# An antibody Fv against a DUF4406 domain-containing protein

The target was a DUF4406 domain-containing protein, possibly just one domain of it. The site spanned two helical stretches, their adjoining loops and the C-terminal tail.

Target sequence: MKGTIAYIAGPITGRLETYEQEFAAAAAHLKGLGAVVLNPAMLPIGLKSHQSYMNICLPMLREAEAIVMLPGWQDSKGAQMELDEARRIGMPVWHFIHHPPHGAAPTLEVMHHGQ

Starting Fv: VH: QVQLQQSGPGLVKPSGTLSLTCAVSGASISDDYYWSWVRQSPGRGLEWIGGIFSTGNADYSPSLKSRVTMSVDQPKNQFSLHLTSVTAADTAVYYCARLTLYNSYWGQGTLVTVSS VL: DIQLTQSPSSLSVSVGDRVTITCRASQAIDTGLAWYQQKPGKAPKLLLYAAYKLQSGVPSRFSGSGSGTDFTLTISSLQPEDFATYYCQHYFGGYFFGGGTKVEIK

Modelled complex:
């Protein structure tokens, strides 16, 4: 990831109490790997519509070189739209994996199709 | 290394349907990639026709959307183009392609002539 | 619905000439533009992406510039193998090409 511009995608709407921490943790991990991180969780929630967020986030995604999918992205319309655009343009896709049973550090793994 | 091999008839009668198939090797079409058809004629140059995900979700060029459909055959690792109500203006070399920001992979091209 | 307009549509040039091709987008596309080269009887080949980044294996005599709506492809010293048609392309909502510029060697 050194020098890679990475965009973080994941659920926000269903996780209003924790999403900032979840995105921030992923951002810190990616920065530790040497990435430049684009974190959409820094945008305010109070924008006028979902389309307003997408009108900002999709251009931001297009400046990235990789997308990193947080756990629960399957339940997020915004994250699915960002994944679709990343796939359409051929951007590398990674997923951020937690290993909670034994407190192991999070891992970053290439997202294989069909998972 | 992704490789694309085209098949389909090179002659179609006016008002008929143009049908082409692209066989993919070196990658699985079910791997949620995006697959395109592009055509080229002297009057219009390169023209993107549309693209499709392995899920069946498709985007079509606005100029062709009313006459075009695309499909994926996952078991055969193939994707296909159908263009209805063809005229002489649809005579072109047709390419299947995988287009990305960083790379492009193209089939060999198929000249399709619309003639009686 | 972003239109790309290339100019000129064709030009005749000599080996060693500096060649400049322009592409204008009807709306701002930041650096979201690619350049393709196509030789007769062959599929198009990606030369540059993100307006200015050279694809692997592309000679350094090719360069790109521009952001927003106005983009330029430059060949600093034309070589015989550079006879081709050149297309700009954007990827917003699809993969849309400009009308092409045919570069002919005198």
């Amino acid at each position: 990831m050194k020098g890679t511009i990475a965009y973080i995608a994941g659920p926000i709407t269903g996780r209003l109490e924790t999403y900032e921490q979840e995105f921030a943790a992923a951002a810190a991990h990616l920065k530790g790997l040497g990435a430049v991180v684009l974190n959409p969780a820094m945008l305010p929630i109070g924008l006028k519509s979902h389309q307003s967020y997408m009108n900002i986030c999709l251009p931001m995604l297009r400046e990235a070189e990789a997308i990193v999918m947080l756990p629960g992205w399957q339940d997020s319309k915004g994250a699915q739209m960002e994944l679709d655009e990343a796939r359409r343009i051929g951007m590398p896709v990674w997923h951020f994996i937690h290993h909670p049973p034994h407190g192991a550090a999070p891992t970053l793994e290439v997202m294989h199709h069909g998972q | 290394q992704v490789q694309l091999q085209q098949s389909g008839p090179g002659l179609v009668k006016p008002s008929g349907t143009l049908s082409l198939t692209c066989a993919v090797s070196g990658a699985s079409i079910s791997d949620d990639y995006y697959w395109s058809w592009v055509r080229q004629s002297p009057g219009r140059g390169l023209e993107w026709i549309g693209g499709i995900f392995s899920t069946g979700n498709a985007d079509y060029s606005p100029s062709l959307k009313s006459r075009v459909t695309m499909s994926v055959d996952q078991p055969k690792n193939q994707f296909s183009l159908h263009l209805t109500s063809v005229t002489a203006a649809d005579t072109a070399v047709y390419y299947c392609a995988r287009l990305t920001l960083y790379n492009s992979y193209w089939g060999q091209g198929t000249l399709v002539t619309v003639s009686s | 619905d972003i239109q790309l307009t290339q100019s000129p549509s064709s030009l005749s040039v000599s080996v060693g000439d500096r060649v400049t091709i322009t592409c204008r987008a009807s709306q701002a596309i930041d650096t979201g533009l690619a350049w393709y080269q196509q030789k007769p009887g062959k599929a198009p080949k990606l030369l540059l992406y993100a307006a200015y980044k050279l694809q692997s294996g592309v000679p350094s005599r090719f360069s790109g510039s521009g952001s927003g709506t106005d983009f330029t492809l430059t060949i600093s010293s034309l070589q015989p193998e550079d006879f081709a048609t050149y297309y700009c392309q954007h990827y917003f909502g699809g993969y849309f090409f400009g009308g092409g510029t045919k570069v002919e060697i005198k």

All structures here were computed, so every effect on binding is a prediction, with no measurement behind it. H: and L: mark the Fv's heavy and light chains, each numbered sequentially, and unprefixed residues belong to the target. Each mutant was built on and compared with the incumbent, the best design up to that point.

## The loops around Arg87, Arg88 and Ile89

H:Asn57Ile/L:Gly94Thr was predicted to destabilize the complex severely. In CDR-H2, H:Asn57 had made no lasting target contact, whereas L:Gly94 in CDR-L3 had a backbone hydrogen bond to Arg88. The mutant could not be placed reliably on the target. Glycine permits backbone angles that threonine resists, which may have mattered.

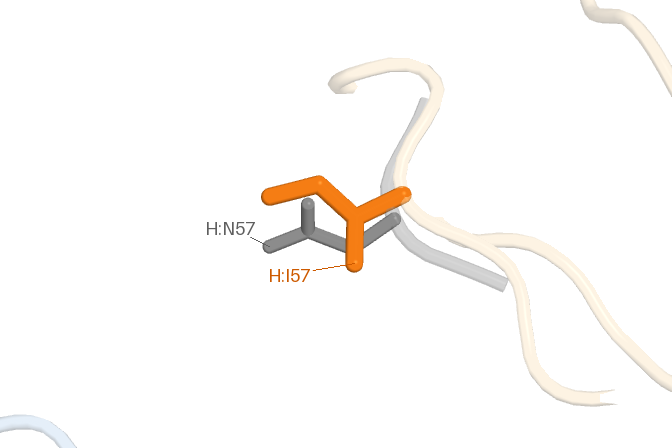
H:Asn57Ile overlaid on the earlier pose, with the old side chain gray, the new one orange and no target residue (otherwise blue) near enough to draw. Only one of the repeated predictions is pictured each time, with dashes for its possible hydrogen bonds; some don't hold up in repeat predictions, and the text doesn't count them.

H:Phe53Tyr/H:Leu101His gave a large predicted loss. H:Phe53 in CDR-H2 had rested against Arg87 and Arg88, while H:Leu101 in CDR-H3 lay against Ile89 and shared a backbone hydrogen bond with it. Both swaps added polarity to packing residues, but no dependable pose emerged to show which was responsible.

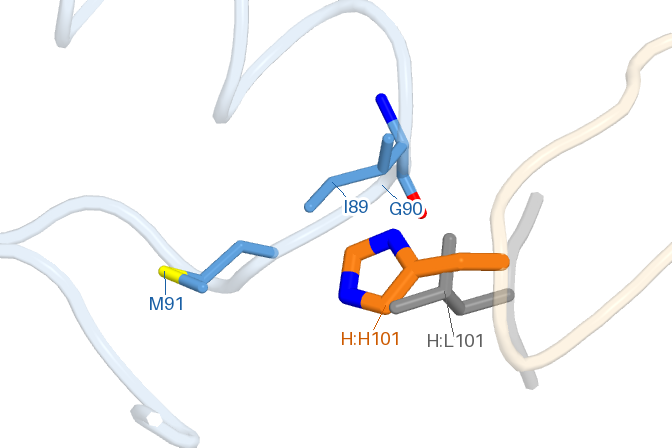
H:Leu101His overlaid on the earlier pose, near Ile89, Gly90 and Met91.

H:Leu99Ser/L:Tyr95Val underperformed badly in silico. H:Leu99 in CDR-H3 had only grazed Arg88, but L:Tyr95 in CDR-L3 had hydrogen-bonded to that residue's backbone, which a valine side chain cannot do. The mutant's position on the target was uncertain.

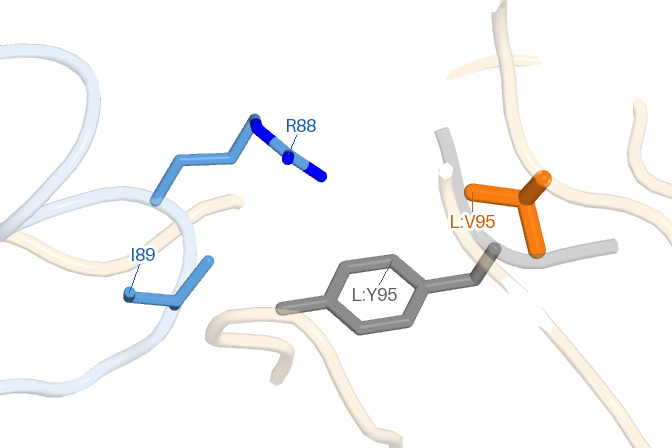
L:Tyr95Val overlaid on the earlier pose, near Arg88 and Ile89.

H:Ser30Thr/H:Asp31Ser/L:Gly94Ala was predicted to be strongly deleterious. In CDR-H1, H:Ser30 had brushed His113 and H:Asp31 had leaned on it. No convincing pose remained. Even a methyl group at L:94 might disturb the backbone facing Arg88, though the heavy-chain swaps could also have been responsible.

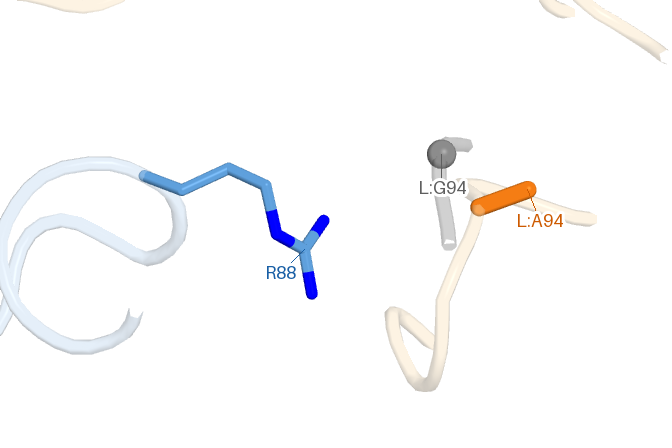
L:Gly94Ala beside Arg88.

A large predicted loss also followed H:Asp32Thr/H:Tyr33Leu/H:Tyr34Phe, all in CDR-H1. H:Asp32 had contacted His113 and formed a salt bridge with Arg87, H:Tyr34 had lain against Arg88, and H:Tyr33 had no regular partner. The swaps stripped a charge and hydroxyl groups from a loop facing arginines, but the pose was too uncertain to assign a cause.

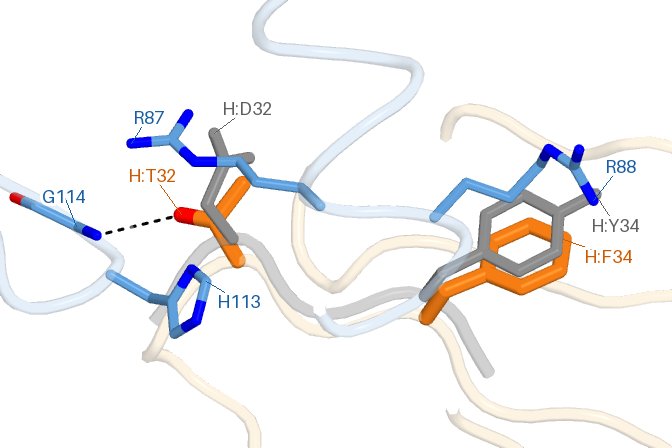
H:Asp32Thr and H:Tyr34Phe with Arg87, Arg88, His113 and Gly114.

H:Tyr102Asn/L:Gly94Val was predicted to be highly destabilizing. The H:Tyr102 ring in CDR-H3 had covered Gly90, where the lack of a side chain lets a flat group approach closely. Asparagine offered less surface, and valine may have strained the L:94 backbone that bonded to Arg88. The binding arrangement was unresolved.

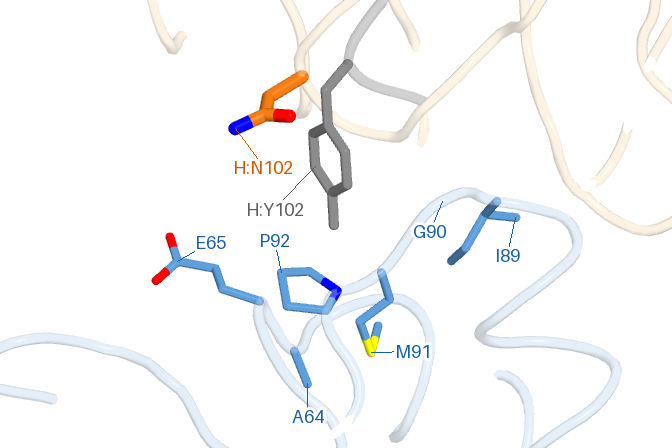
H:Tyr102Asn with Ala64, Glu65 and the Ile89 to Pro92 stretch.

## CDR-L1 at Glu63, and CDR-H3 at Ile89

H:Tyr33Leu/L:Thr31Pro outperformed the starting Fv in silico and became the incumbent. The new H:Leu33 lightly touched Gly114. In CDR-L1, L:Pro31 settled against Glu63, which threonine had only skimmed, and L:Asp30 no longer sat close to that like-charged residue. Proline may have held the loop in a less repulsive shape, although neither swap was tested alone.

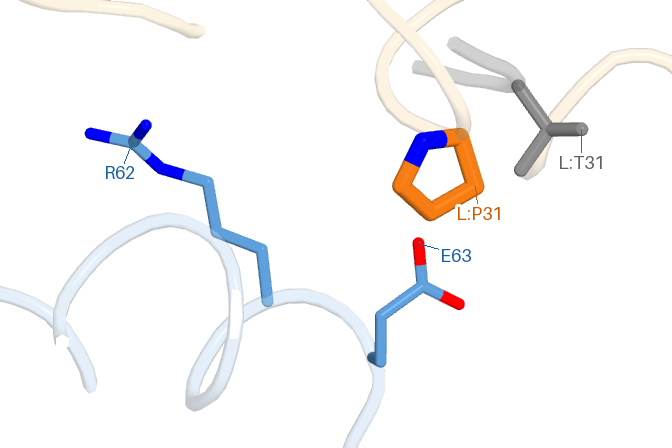
L:Thr31Pro beside Arg62 and Glu63.

H:Leu101Val/L:Tyr95Asp fell far below the new incumbent in silico. Valine shortened the side chain that had lain against Ile89, and aspartate lacked the reach of the tyrosine that had bonded to the Arg88 backbone. Nearby positive charge evidently did not compensate, and no trustworthy pose was found.

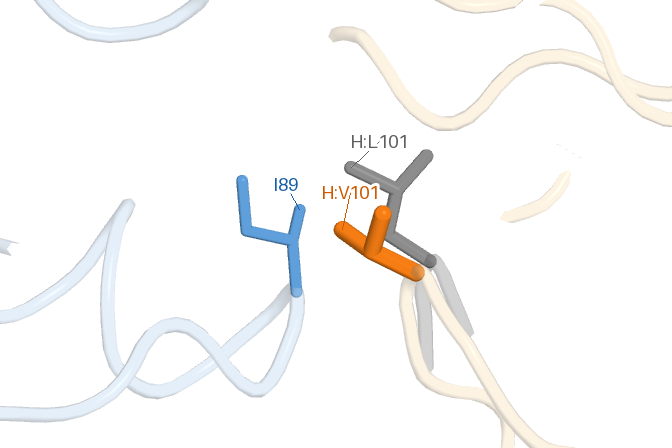
H:Leu101Val overlaid on the earlier pose, beside Ile89.

H:Thr100Phe/H:Leu101Phe/L:Gly94Tyr was predicted to be severely deleterious. H:Thr100 had fitted against Ile89 and Gly90, while H:Leu101 and L:Gly94 had made backbone hydrogen bonds to Ile89 and Arg88, respectively. Aromatic rings probably crowded these close approaches, but the mutant's placement was too doubtful to confirm it.

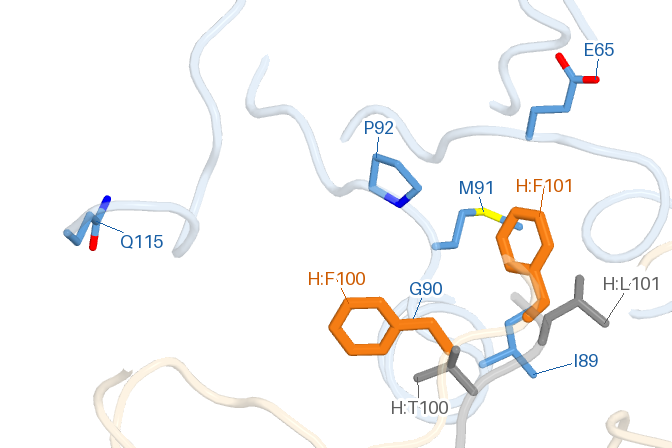
H:Thr100Phe and H:Leu101Phe with Glu65, Ile89 to Pro92, and Gln115.

H:Asn57Lys/H:Leu101Arg brought a predicted gain and was carried forward as the incumbent. H:Lys57 formed a salt bridge with Asp84, where asparagine had found no partner. H:Arg101 kept leucine's packing and backbone bond with Ile89 and added hydrogen bonds to the Arg62 and Ala64 backbone. Arginine suited the spot, with a greasy stem for Ile89 and a polar tip for exposed carbonyls. H:Asp31 also gained a backbone hydrogen bond to His112. The swaps' separate contributions were unknown.

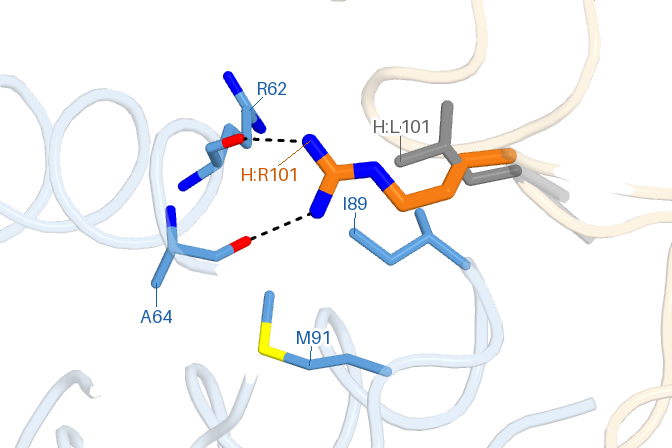
H:Leu101Arg with Arg62, Ala64, Ile89 and Met91.

## The heavy-chain contacts from Arg62 to the tail

H:Asp32Ser/H:Arg101Thr/L:Tyr95Asn was predicted to destabilize the complex greatly. H:Ser32 still touched Arg87 but without the salt bridge. H:Thr101 bonded to the Ile89 backbone, yet lost the packing there and the bonds to Arg62 and Ala64. L:Asn95 no longer held the Arg88 backbone. Nearby, L:Phe92 replaced L:Tyr91 against Ile89 and L:Gly93 gained a backbone bond to Glu85, apparently too little to offset the shortened side chains.

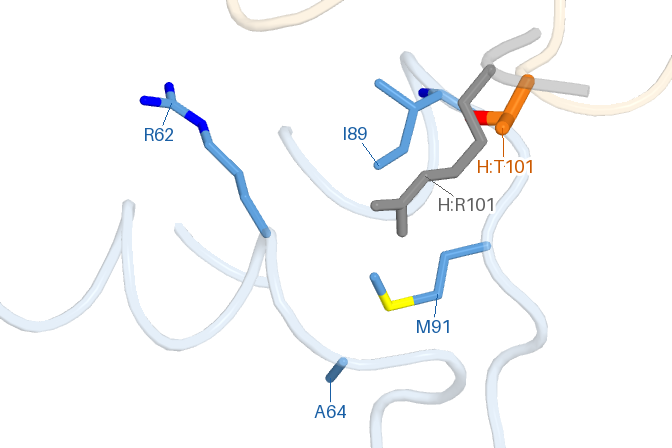
H:Arg101Thr with Arg62, Ala64, Ile89 and Met91.

H:Asp31Tyr/H:Phe53Tyr/L:Pro31Ser was predicted to be neutral, so the incumbent stayed. H:Tyr53 added a hydrogen bond to the Asp84 backbone and still lay against Asp84 and Arg88, but left Arg87. H:Tyr31 lost the bond to His112, and H:Arg98 lost its bond to the Gln115 backbone. L:Ser31 only grazed Glu63, and L:Asp30 again lay near that acid. Gains and losses may have cancelled.

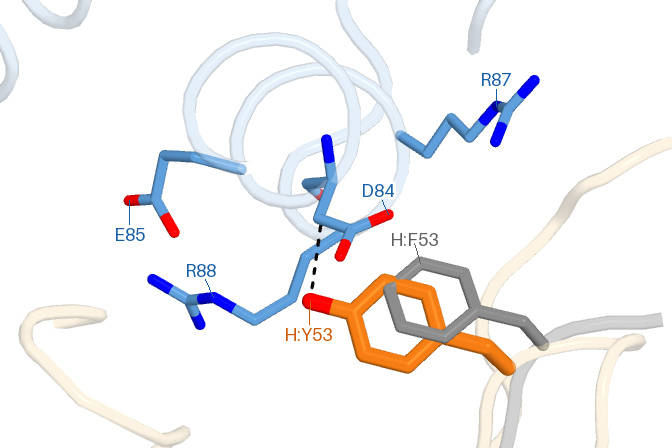
H:Phe53Tyr with Asp84, Glu85, Arg87 and Arg88.

H:Tyr34Glu/H:Arg101Ile produced a steep predicted loss, with no reliable placement. Glutamate offered Arg88 an opposite charge but removed the ring that had lain against it. Isoleucine could not supply arginine's side-chain bonds to Arg62 and Ala64.

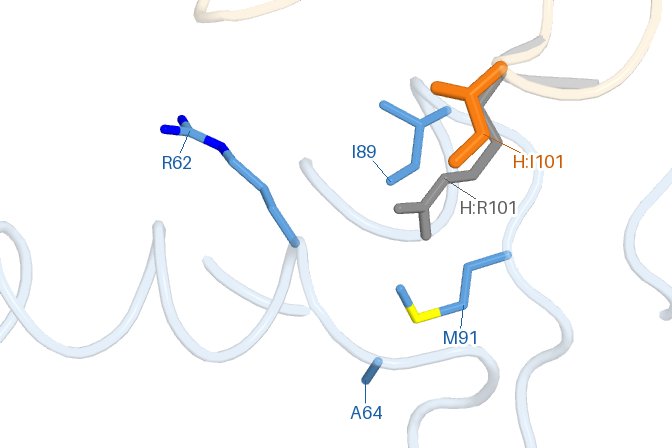
H:Arg101Ile overlaid on the earlier pose, with Arg62, Ala64, Ile89 and Met91.

H:Lys57Arg/L:Pro31Thr matched the incumbent in silico without replacing it. H:Arg57 preserved the Asp84 salt bridge, suggesting that either long, basic side chain could serve. Restoring threonine loosened the contact with Glu63 and brought L:Asp30 near it again, while H:Asp31 lost its bond to His112, all at no evident net cost.

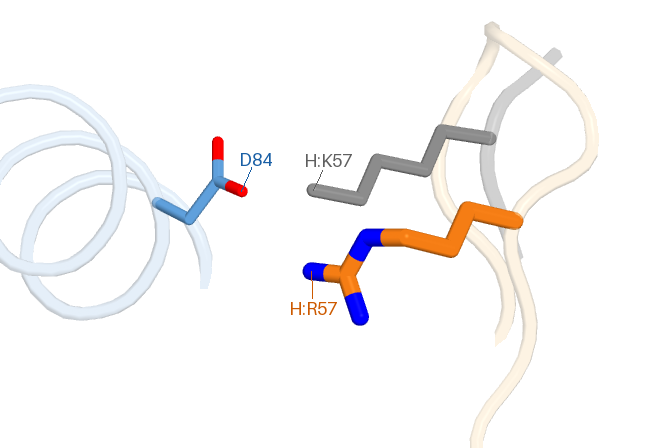
H:Lys57Arg beside Asp84.

H:Asp32Gln/L:Pro31Arg made no appreciable predicted difference and was not kept. H:Gln32 stayed against Arg87 without a salt bridge, so that charge pair looked dispensable here. L:Arg31 merely brushed Glu63 despite its opposite charge. Once more, L:Asp30 approached Glu63 and the bond from H:Asp31 to His112 disappeared.

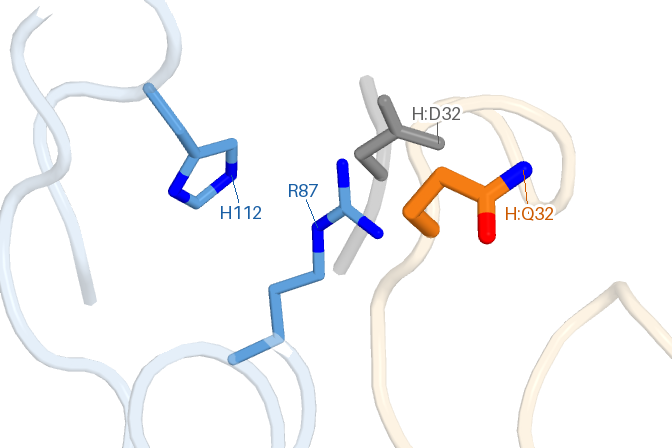
H:Asp32Gln with Arg87 and His112.

H:Arg98Asp/H:Arg101Ile underperformed by a wide margin in silico. In CDR-H3, H:Asp98 lost arginine's hydrogen bond to the Gln115 backbone, and H:Ile101 kept only the backbone bond with Ile89. The Fv shifted and H:Asp31 let go of His112. New packing appeared between H:Leu33 and His113, L:Pro31 and Arg62, and L:Phe92 and Ile89, but seemingly could not replace the arginines' long-reaching hydrogen bonds.

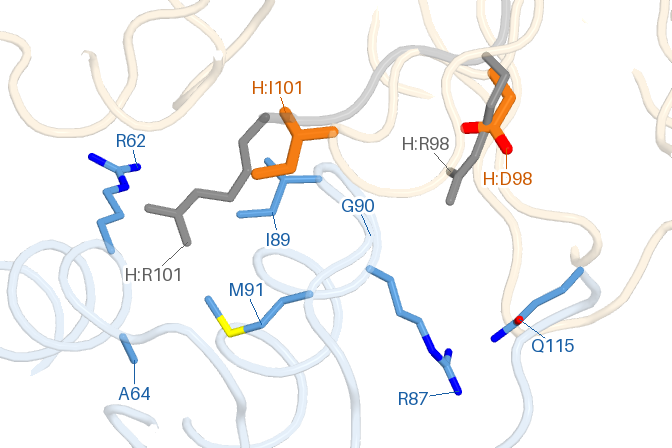
H:Arg98Asp and H:Arg101Ile with Arg62, Ala64, Arg87, Ile89 to Met91, and Gln115.

## The light chain around Arg62

H:Asp32Thr/L:Phe92Trp was predicted to be neutral, leaving the incumbent in place. In CDR-L3, the larger L:Trp92 ring retained phenylalanine's contact with Arg62 and extended to Pro59. H:Thr32 touched Arg87 without a salt bridge, and H:Asp31 lost its bond to His112. The extra packing may have balanced those losses, or none of them mattered much.

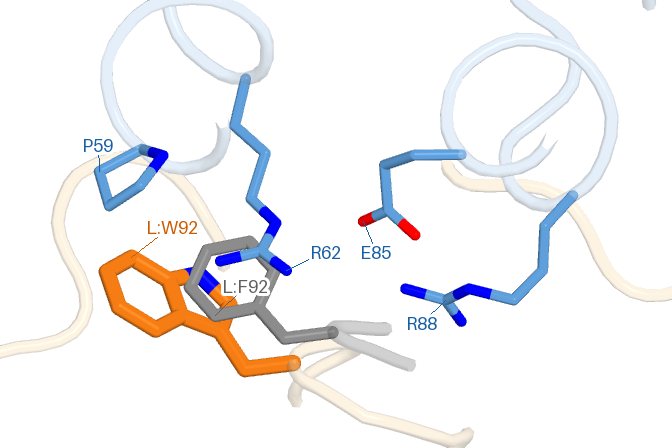
L:Phe92Trp with Pro59, Arg62, Glu85 and Arg88.

L:Asp30Ser/L:Gly32Tyr/L:Phe92Gln was predicted to stabilize the complex and became the incumbent. L:Ser30 removed a negative charge beside Glu63 and brushed both it and Arg62. L:Tyr32 lightly touched Arg62 through Glu65, where glycine had made no lasting contact, while L:Gln92 met Arg62 more loosely than phenylalanine had. L:Tyr91 gained packing and a hydrogen bond with Glu85, and H:Arg101 now lay against Arg62. L:Pro31 lost its packing with Glu63, and H:Asp31 its bond to His112. The benefit may have come from better seating of neighboring residues, with no single swap isolated.

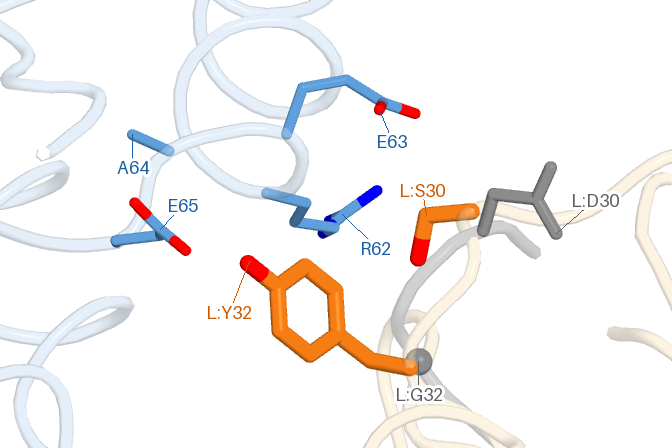
L:Asp30Ser and L:Gly32Tyr with Arg62 to Glu65, the previous Fv overlaid on the new pose.

## What the target wants from a binder

The best design combined H:Tyr33Leu/H:Asn57Lys/H:Leu101Arg with L:Asp30Ser/L:Thr31Pro/L:Gly32Tyr/L:Phe92Gln. It far outperformed the starting Fv in silico, and its interface was modeled with confidence.

Final Fv: VH: QVQLQQSGPGLVKPSGTLSLTCAVSGASISDDLYWSWVRQSPGRGLEWIGGIFSTGKADYSPSLKSRVTMSVDQPKNQFSLHLTSVTAADTAVYYCARLTRYNSYWGQGTLVTVSS VL: DIQLTQSPSSLSVSVGDRVTITCRASQAISPYLAWYQQKPGKAPKLLLYAAYKLQSGVPSRFSGSGSGTDFTLTISSLQPEDFATYYCQHYQGGYFFGGGTKVEIK

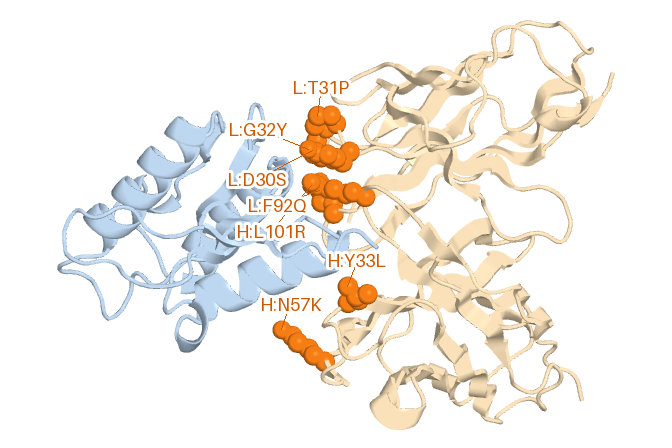
The whole final complex, with the target pale blue, the Fv pale orange and side chains that differ from the start as orange spheres.

The predictions favored a close fit around Arg88, Ile89 and Gly90. H:Tyr34, H:Phe53 and L:Tyr91 supplied rings against Arg88, H:Asp59 formed a salt bridge with it, and L:Tyr95 bonded to its backbone. L:Tyr91 also engaged Glu85 and Ile89, while H:Thr100 and H:Tyr102 covered Gly90.

Long, basic side chains were favored around that core: arginine at H:101 to span Ile89 and the Arg62 and Ala64 backbone, lysine or arginine at H:57 for Asp84, and arginine at H:98 for the Gln115 backbone. Near Glu63, the models leaned toward an uncharged L:30 and tyrosine at L:32. H:32, L:31 and L:92 accepted several kinds of side chain.

The swaps to avoid, on these predictions, were those replacing L:Gly94, L:Tyr95 or H:Tyr34, or putting a β-branched or aromatic residue at H:101. Every such mutant fared far worse in silico, though each carried other swaps that may have shared the blame.